Q: The target is a tautomerase family protein from a Chloroflexota bacterium: MINYTCIVQEGVVPNDLRAKLAANIKRISASVLDIDADSIPLEYSEIRNGFGFRGGEVSTTSMIRGQLTEPIDQETREDFMKQLLDMWRAETGCSVDELIVSVRDPQ

The starting binder is a nanobody: EVQLVESGGGLVQPGGSLRLSCVGSGRSANSYDVGWYRQAPGQEPEFLARITLLDGITYADSVKGRFTISRDLAKSTVYLQMDYLKPEDTAVYYCNAYNPFRDRTAWGQGTQVTVSS

The two are predicted to dock like this:
């Protein structure tokens, strides 16, 4: 199982695209982890315009934060994160410097 | 895991059309790449079309422009619309579900398509 918090900057990821992005994250996750896509919790956390910096300027960077309930091997994790990255960039048009993807093992 | 059932095959005249359906059931039925293949007697299976879990579409050159693949997520169904059918399209048509992350494949039972006068 996995759950997500996706951090987005106000005005950077259109609201009408967020449902599609969430559905795609869940479908990729279901395929990689062999789980039910509909069972995957995902929430957006929006940073208001001007309330976050990257590199000393107002951020345009989004973050996909996945938290696993069971560990996965590193090769699988890296392939998984690459698939999430490629999907998000294809949908939003963002640069590689505007997205952080993290898939974490349980503590 | 995912189970696939094809339907929509039958007898059609040359130049006619058929729509095949591939209905998926089971866990994560919408989280697979789905492909269509056909096999005529005494021949190797032939790839026709694929739709990825993110709706990327690929066609074999032999059917491009005549066949159209689509997906209805609400019904867990992948369609193959076949237009301008020719006698050489006569075969058993199969759908499969492929999970590239786990290297697993599931096949449907097949549906017969016969294009004849």
């Amino acid at each position: 199982m996995i759950n997500y918090t996706c951090i987005v900057q106000e005005g950077v990821v259109p609201n009408d695209l967020r449902a599609k992005l969430a559905a795609n994250i869940k479908r990729i996750s279901a395929s990689v982890l062999d789980i039910d896509a509909d069972s995957i919790p995902l929430e957006y956390s929006e940073i208001r315009n001007g309330f976050g910096f990257r590199g000393g300027e107002v951020s345009t960077t989004s973050m996909i934060r996945g938290q696993l309930t069971e560990p996965i091997d590193q090769e699988t994790r890296e392939d998984f994160m690459k698939q999430l990255l490629d999907m998000w960039r294809a949908e939003t048009g963002c640069s590689v410097d505007e997205l952080i993807v993290s898939v974490r093992d349980p503590q | 895991e995912v189970q696939l059932v094809e339907s929509g095959g039958g007898l059609v005249q040359p130049g006619g059309s058929l729509r095949l359906s591939c209905v998926g059931s089971g866990r994560s039925a919408n989280s697979y790449d789905v492909g269509w293949y056909r096999q005529a007697p005494g021949q190797e299976p032939e790839f026709l079309a694929r739709i990825t879990l993110l709706d990327g579409i690929t066609y074999a050159d032999s059917v491009k422009g005549r066949f159209t693949i689509s997906r209805d997520l609400a019904k867990s169904t992948v369609y193959l619309q076949m237009d301008y059918l020719k006698p050489e399209d006569t075969a058993v048509y199969y759908c499969n579900a492929y999970n590239p992350f786990r290297d697993r494949t599931a096949w449907g039972q097949g549906t017969q398509v016969t294009v004849s006068s």

How does it sit?

A: Numbering each chain sequentially, its CDR2 leucines and CDR3 Phe101 lie against target helices, its Asn99 hydrogen-bonds to target Ser31, and CDR1 reaches the loop around target Asp34. These structures, and every gain, loss or tie in binding, are computed rather than measured.

Q: Binder Ser31 in CDR1 touches target Ala30, and Leu54 in CDR2 covers target Asn24, Ile28 and Met87. Does p.Ser31Met with p.Leu54Met do anything to binding at all?

A: Yes, it weakens predicted binding. No reliable pose emerges, and neither replacement can be singled out.

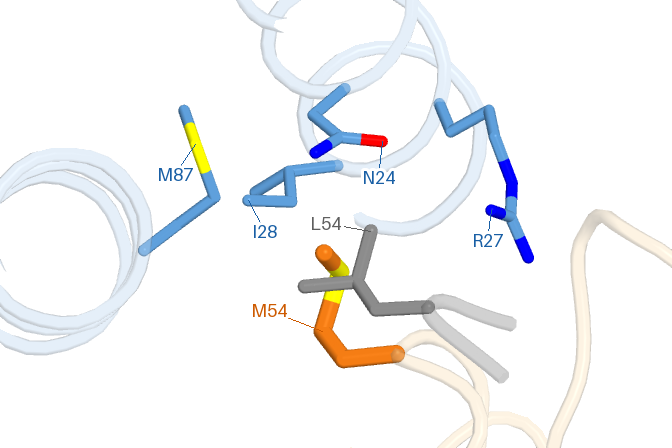
Replacement p.Leu54Met near target Asn24, Ile28 and Met87, with the old side chain gray, the new orange and target residues blue. These views use one predicted model apiece and draw its polar contacts as dashes; the text goes by what most predictions agree on, which may be fewer bonds.

Q: Binder Arg102 in CDR3 touches target Asp34 and hydrogen-bonds to the target's Val32 backbone. Does p.Arg102Asn, with p.Ser31Asp beside target Ala30, cost any binding?

A: Yes, predicted binding drops. The placement is uncertain, but removing positive charge and adding negative charge may suit the acidic target loop poorly.

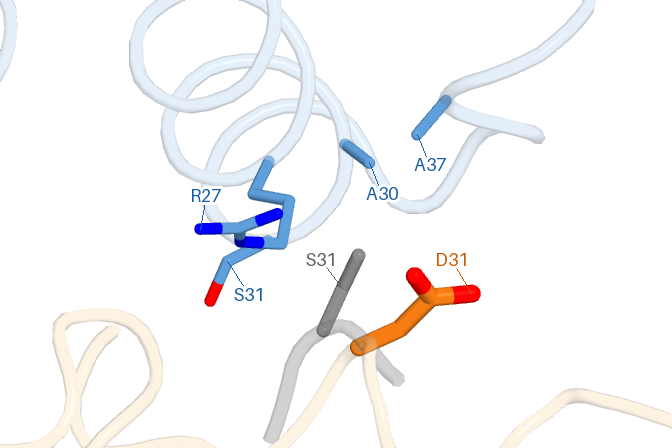
Replacement p.Ser31Asp, laid onto the parent's pose, near target Ala30 and Ser31.

Q: In CDR1, Arg27 forms a salt bridge with target Asp34 and touches target Ile35, while Asn30 grazes target Arg27. Does the p.Arg27Gln, p.Asn30Ser mutant bind less well than the parent?

A: Yes, less well, by prediction. There is no dependable pose, though neutral glutamine cannot keep that salt bridge.

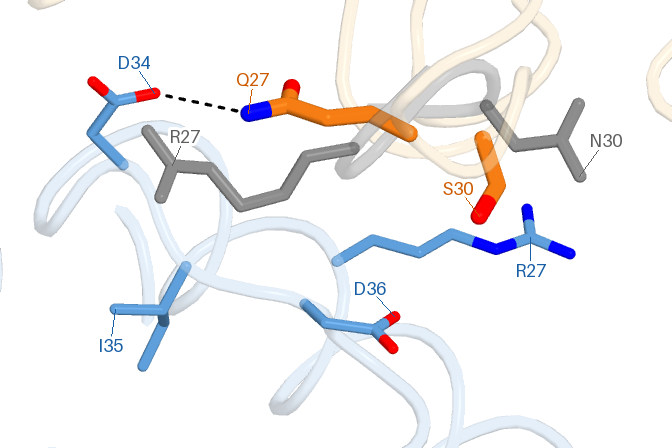
Replacements p.Arg27Gln and p.Asn30Ser near target Arg27, Asp34 and Ile35.

Q: Binder Ser31 rests on target Ala30, and Pro100 in CDR3 has no lasting contact. What verdict would you give p.Ser31Asn with p.Pro100Lys?

A: Favourable; predicted binding rises greatly, and this becomes the parent. Asn31 hydrogen-bonds to the target backbone at Ala30 and Ile35, and through its own backbone to target Ser31. Lys100 hydrogen-bonds to target Gln83. The asparagine amide plausibly ties helix and loop together, though either replacement could drive the gain.

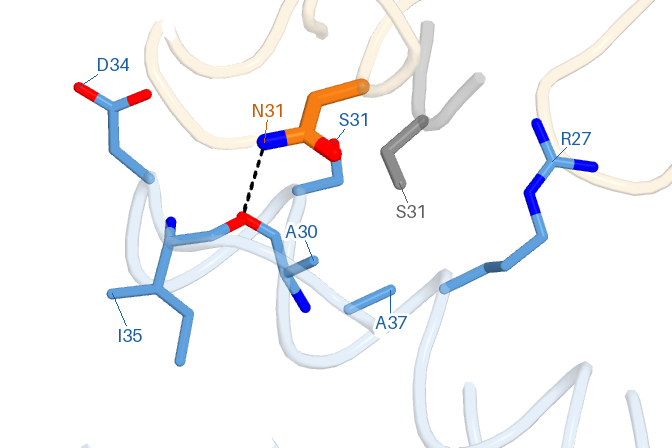
Replacement p.Ser31Asn near target Ala30, Ser31 and Ile35.

Q: Binder Phe101 lies against target Ser31, Val32, Asp79 and Gln83, and Leu54 against the target's Ile28 patch. Does p.Leu54Ile with p.Phe101Trp affect binding?

A: Yes, it is predicted to weaken it. Ile54 keeps leucine's partners, while Trp101 misses target Asp79. The larger ring may fit awkwardly in this setting.

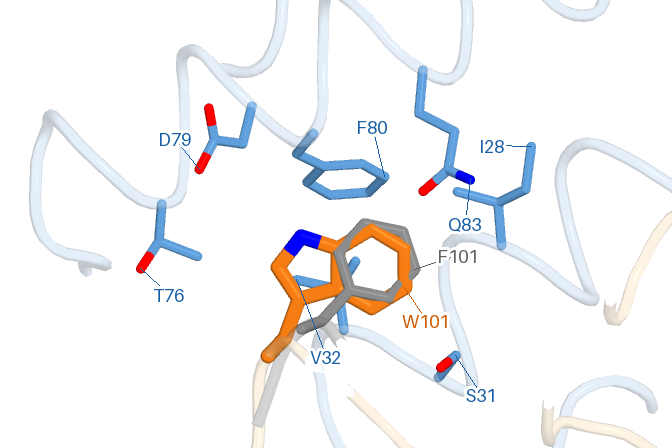
Replacement p.Phe101Trp near target Val32, Asp79 and Gln83.

Q: Binder Leu54 covers that same patch, and Arg102 bonds to the target's Val32 backbone. Does p.Leu54Ile with p.Arg102Val cost anything?

A: Yes, much predicted binding is lost. Val102 only brushes target Val32 and Asp34, and Phe101 leaves target Ser31, although Lys100 gains a salt bridge to target Asp79. Losing arginine's hydrogen bond may contribute.

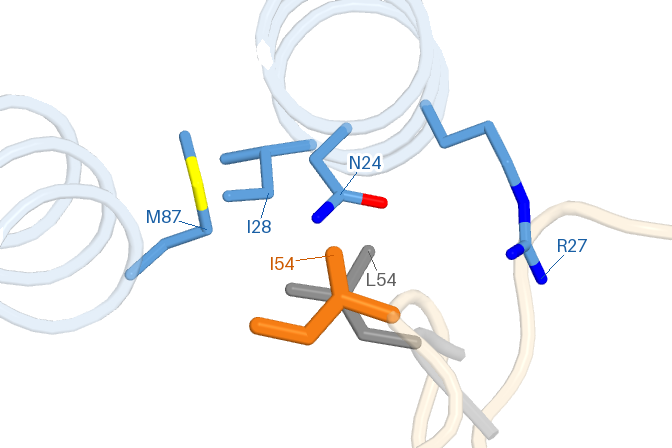
Replacement p.Leu54Ile near target Asn24, Ile28 and Met87.

Q: Binder Asn31 bonds to target Ala30 and Ile35, and Asn99 in CDR3 to target Ser31. Does the p.Asn31Trp, p.Asn99Leu mutant bind less well?

A: Yes, far less well in the prediction, with no settled pose. Hydrophobic side chains probably cannot replace the amides' hydrogen bonding.

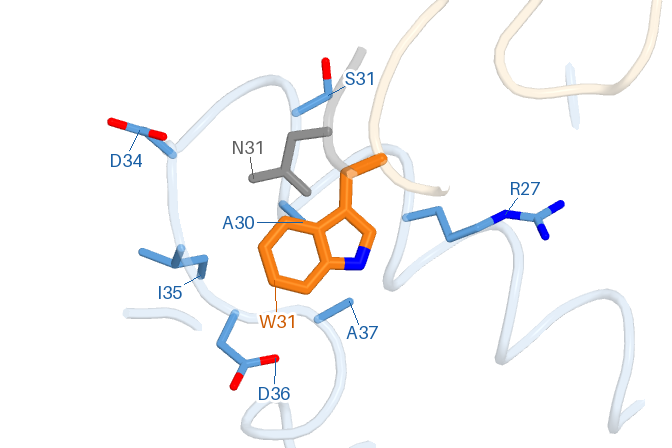
Replacement p.Asn31Trp near target Ala30, Ser31 and Ile35.

Q: Binder Leu53 in CDR2 touches target Arg27, Ile28 and Ser31, Asn31 holds the target backbone, and Lys100 bonds to target Gln83. What is your verdict on p.Asn31Phe, p.Leu53Ala and p.Lys100Ser?

A: Unfavourable; computed binding falls steeply. The mutant cannot be placed reliably, but it probably sacrifices hydrogen bonds and hydrophobic contact together.

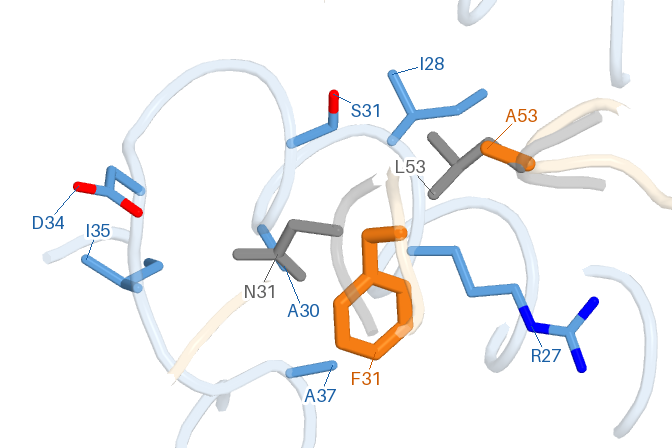
Replacements p.Asn31Phe and p.Leu53Ala near target Arg27, Ile28 and Ala30.

Q: Binder Asn31 and Arg102 both hydrogen-bond to target backbone. Does p.Asn31Tyr with p.Arg102Val change binding at all?

A: Yes, it greatly weakens modelled binding. Tyr31 bonds to the target backbone at Ala37 instead of Ala30 and Ile35, and Val102 hardly reaches target Asp34. The new bond seems a poor exchange for those lost.

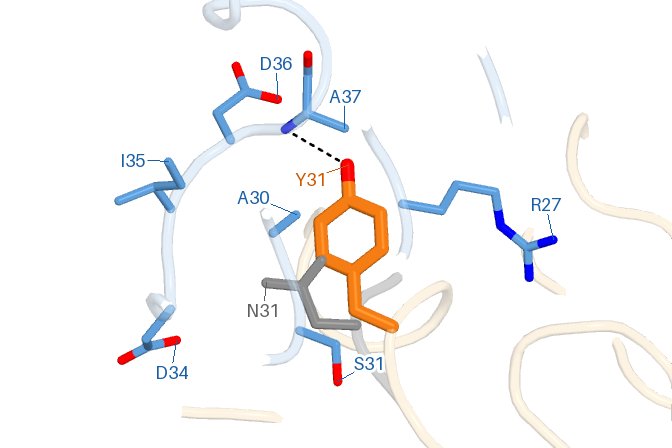
Replacement p.Asn31Tyr near target Ala30, Ile35 and Ala37.

Q: Binder Asn30 now makes a backbone hydrogen bond to target Arg27, and Leu54 covers target Ile28 and Met87. Does p.Asn30Ser with p.Leu54Gln cost binding?

A: Yes, the predicted loss is large. No trustworthy pose results, but polar glutamine may be a poor partner for that greasy patch.

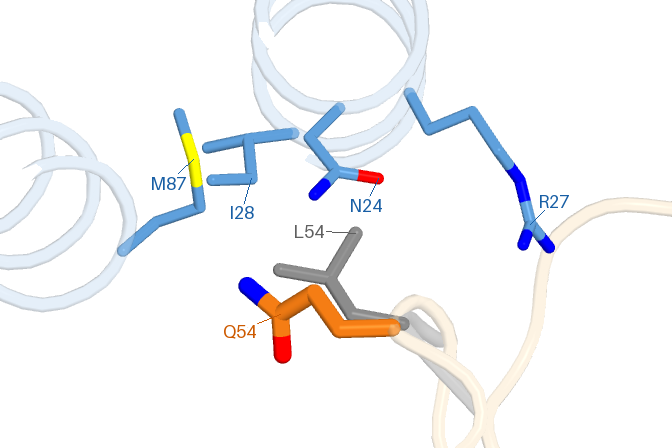
Replacement p.Leu54Gln, laid onto the parent's pose, near target Ile28 and Met87.

Q: Binder Asn31 holds the target backbone, Leu54 that patch, and Lys100 target Gln83. Does the p.Asn31Thr, p.Leu54Gln, p.Lys100Leu mutant bind less well than the parent?

A: Yes, it is expected to bind far less well, and its placement is unresolved. Threonine may be too short for asparagine's bonds, while the other replacements invert their sites' polarity.

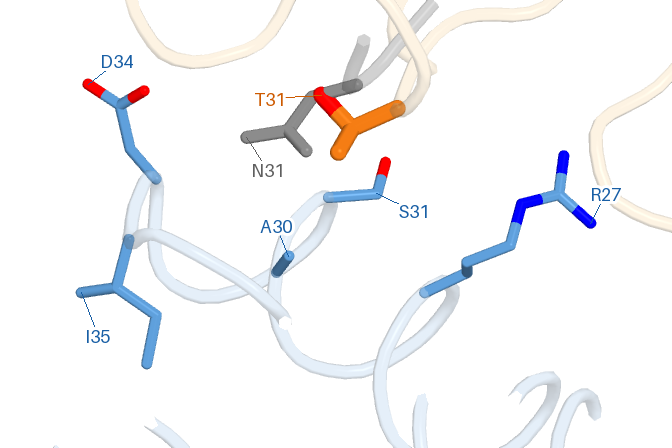
Replacement p.Asn31Thr near target Ala30, Ser31 and Ile35.

Q: Binder Ser28 in CDR1 hydrogen-bonds to target Asp34, and the Asn30 and Leu53 backbones to target Arg27. How would you judge p.Ser28Trp, p.Asn30Tyr and p.Leu53Glu?

A: Unfavourable; predicted binding goes far down. Without a credible pose, crowding in CDR1 and a charge beside hydrophobic target Ile28 are only possible causes.

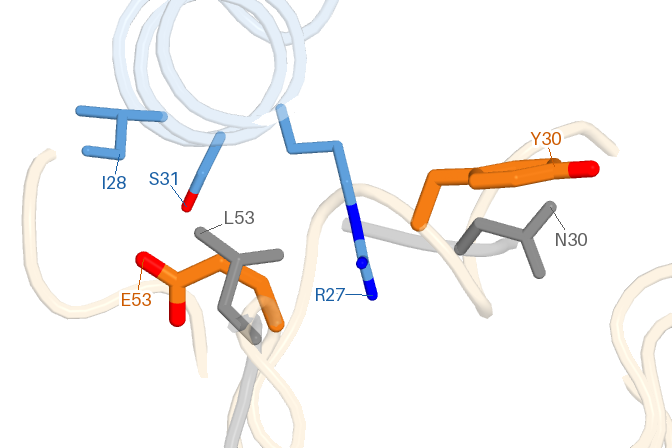
Replacements p.Leu53Glu and p.Asn30Tyr near target Arg27, Ile28 and Ser31.

Q: Binder Leu53 and Leu54 both touch target Ile28, and Phe101 spans target Ser31, Val32, Asp79 and Gln83. Do p.Leu53Val, p.Leu54Ile and p.Phe101Trp together do anything to binding?

A: Yes, they strengthen predicted binding, and all are carried forward. Val53 retains only target Ser31, Ile54 keeps its patch, and Trp101 adds target Thr76 and Phe80. Target Arg27 loses its bonds to the binder backbone but gains a salt bridge with binder Asp55. The other two replacements lose without p.Leu53Val, so valine makes the difference here, perhaps by letting the larger ring settle.

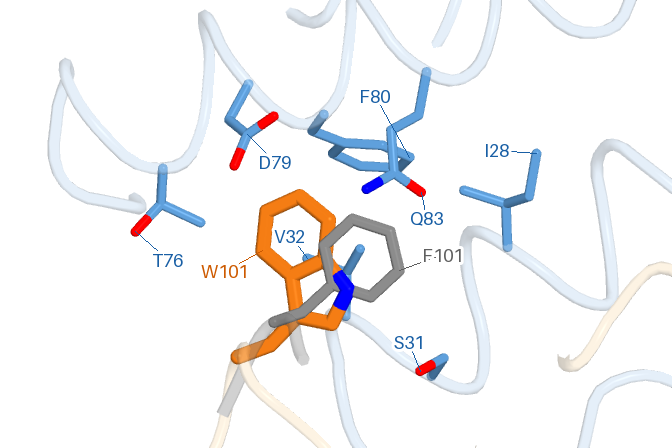
Replacement p.Phe101Trp near target Val32, Thr76, Asp79 and Phe80.

Q: In this parent, binder Ser28 only skims target Asp34, and Arg102 simply rests against it. Does p.Ser28Asn with p.Arg102Val cost anything?

A: No, it gains predicted binding and becomes the parent. Asn28 brushes target Asp34, Ile35 and Asp36, and Val102 still touches target Asp34, which hardly explains the gain. Valine may be tolerated now because arginine's backbone hydrogen bond is already gone.

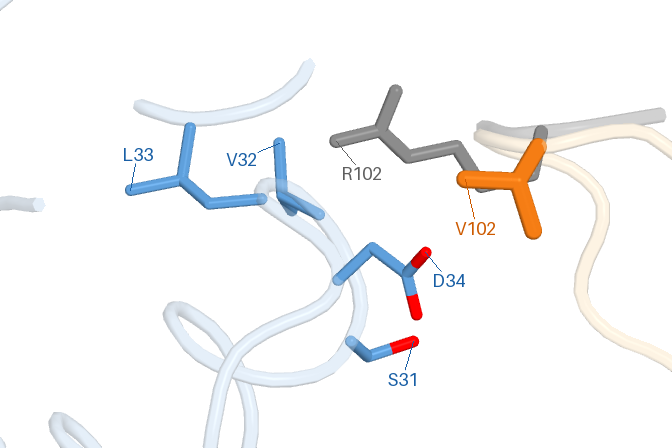
Replacement p.Arg102Val near target Val32 and Asp34.

Q: Binder Asn28 skims that loop, and Ile54 meets target Asn24, Ile28 and Met87. What verdict goes to p.Asn28Phe with p.Ile54Thr?

A: Unfavourable; modelled binding drops sharply. Phe28 finds no stable partner, Thr54 loses target Met87, and the parent's salt bridge from Lys100 to target Asp79 disappears. Threonine is probably too small and polar, though phenylalanine may share the blame.

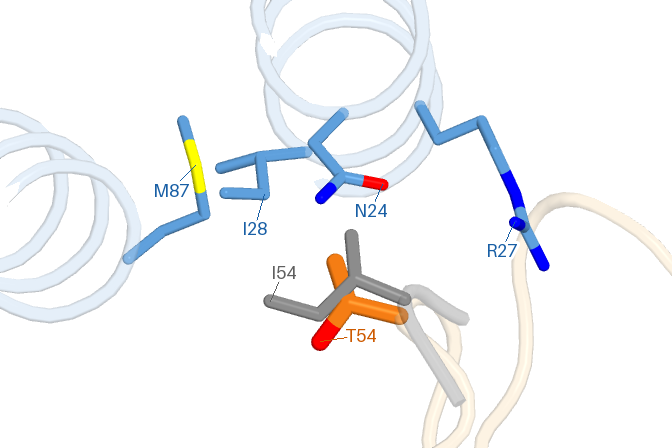
Replacement p.Ile54Thr near target Asn24, Ile28 and Met87.

Q: Binder Gly56 and Ile57 in CDR2 have no consistent target contact. Does p.Gly56Ser with p.Ile57Thr alter binding?

A: Not really, it is predicted to be neutral, and the parent stays. Neither new residue engages the target, which probably explains the tie.

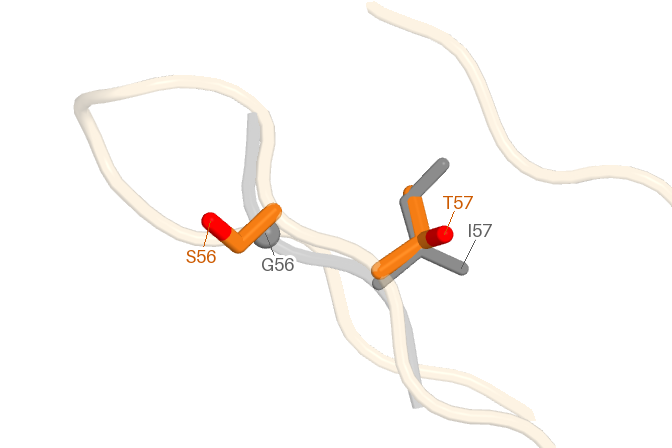
Replacements p.Gly56Ser and p.Ile57Thr, with no target residue close enough to draw.

Q: Which design comes out best overall?

A: The one carrying p.Ser28Asn, p.Ser31Asn, p.Leu53Val, p.Leu54Ile, p.Pro100Lys, p.Phe101Trp and p.Arg102Val. It is predicted to bind far better than the start, with a confidently modelled interface. Its sequence is: EVQLVESGGGLVQPGGSLRLSCVGSGRNANNYDVGWYRQAPGQEPEFLARITVIDGITYADSVKGRFTISRDLAKSTVYLQMDYLKPEDTAVYYCNAYNKWVDRTAWGQGTQVTVSS

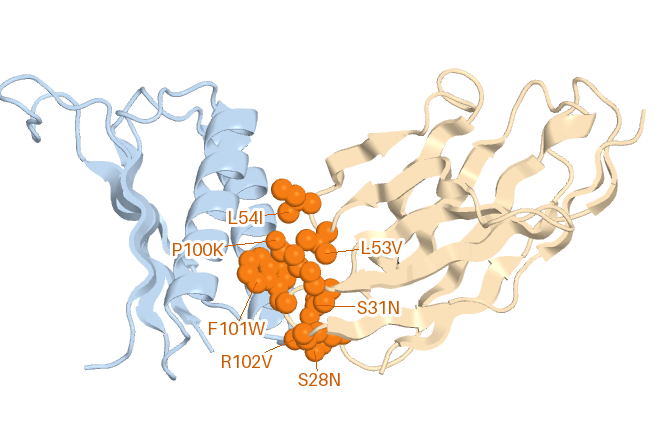
The final complex, target pale blue and binder pale orange, with side chains that differ from the start as orange spheres.

Q: What does this target want from a binder?

A: The predictions favour small amides at binder positions 31 and 99, bonding around target Ala30, Ser31 and Ile35. They favour leucine or isoleucine at 54 over target Ile28 and Met87, and tryptophan at 101 against target Val32 and Phe80 when valine occupies 53. Complementary charges surround these: binder Arg27 and Arg104 pair with target Asp34, Lys100 with target Asp79, and Asp55 with target Arg27.

They disfavour aromatics at binder position 31, polar residues at 54, and removing Arg102 while it still bonds to the target backbone, though each of those warnings rests on combined replacements.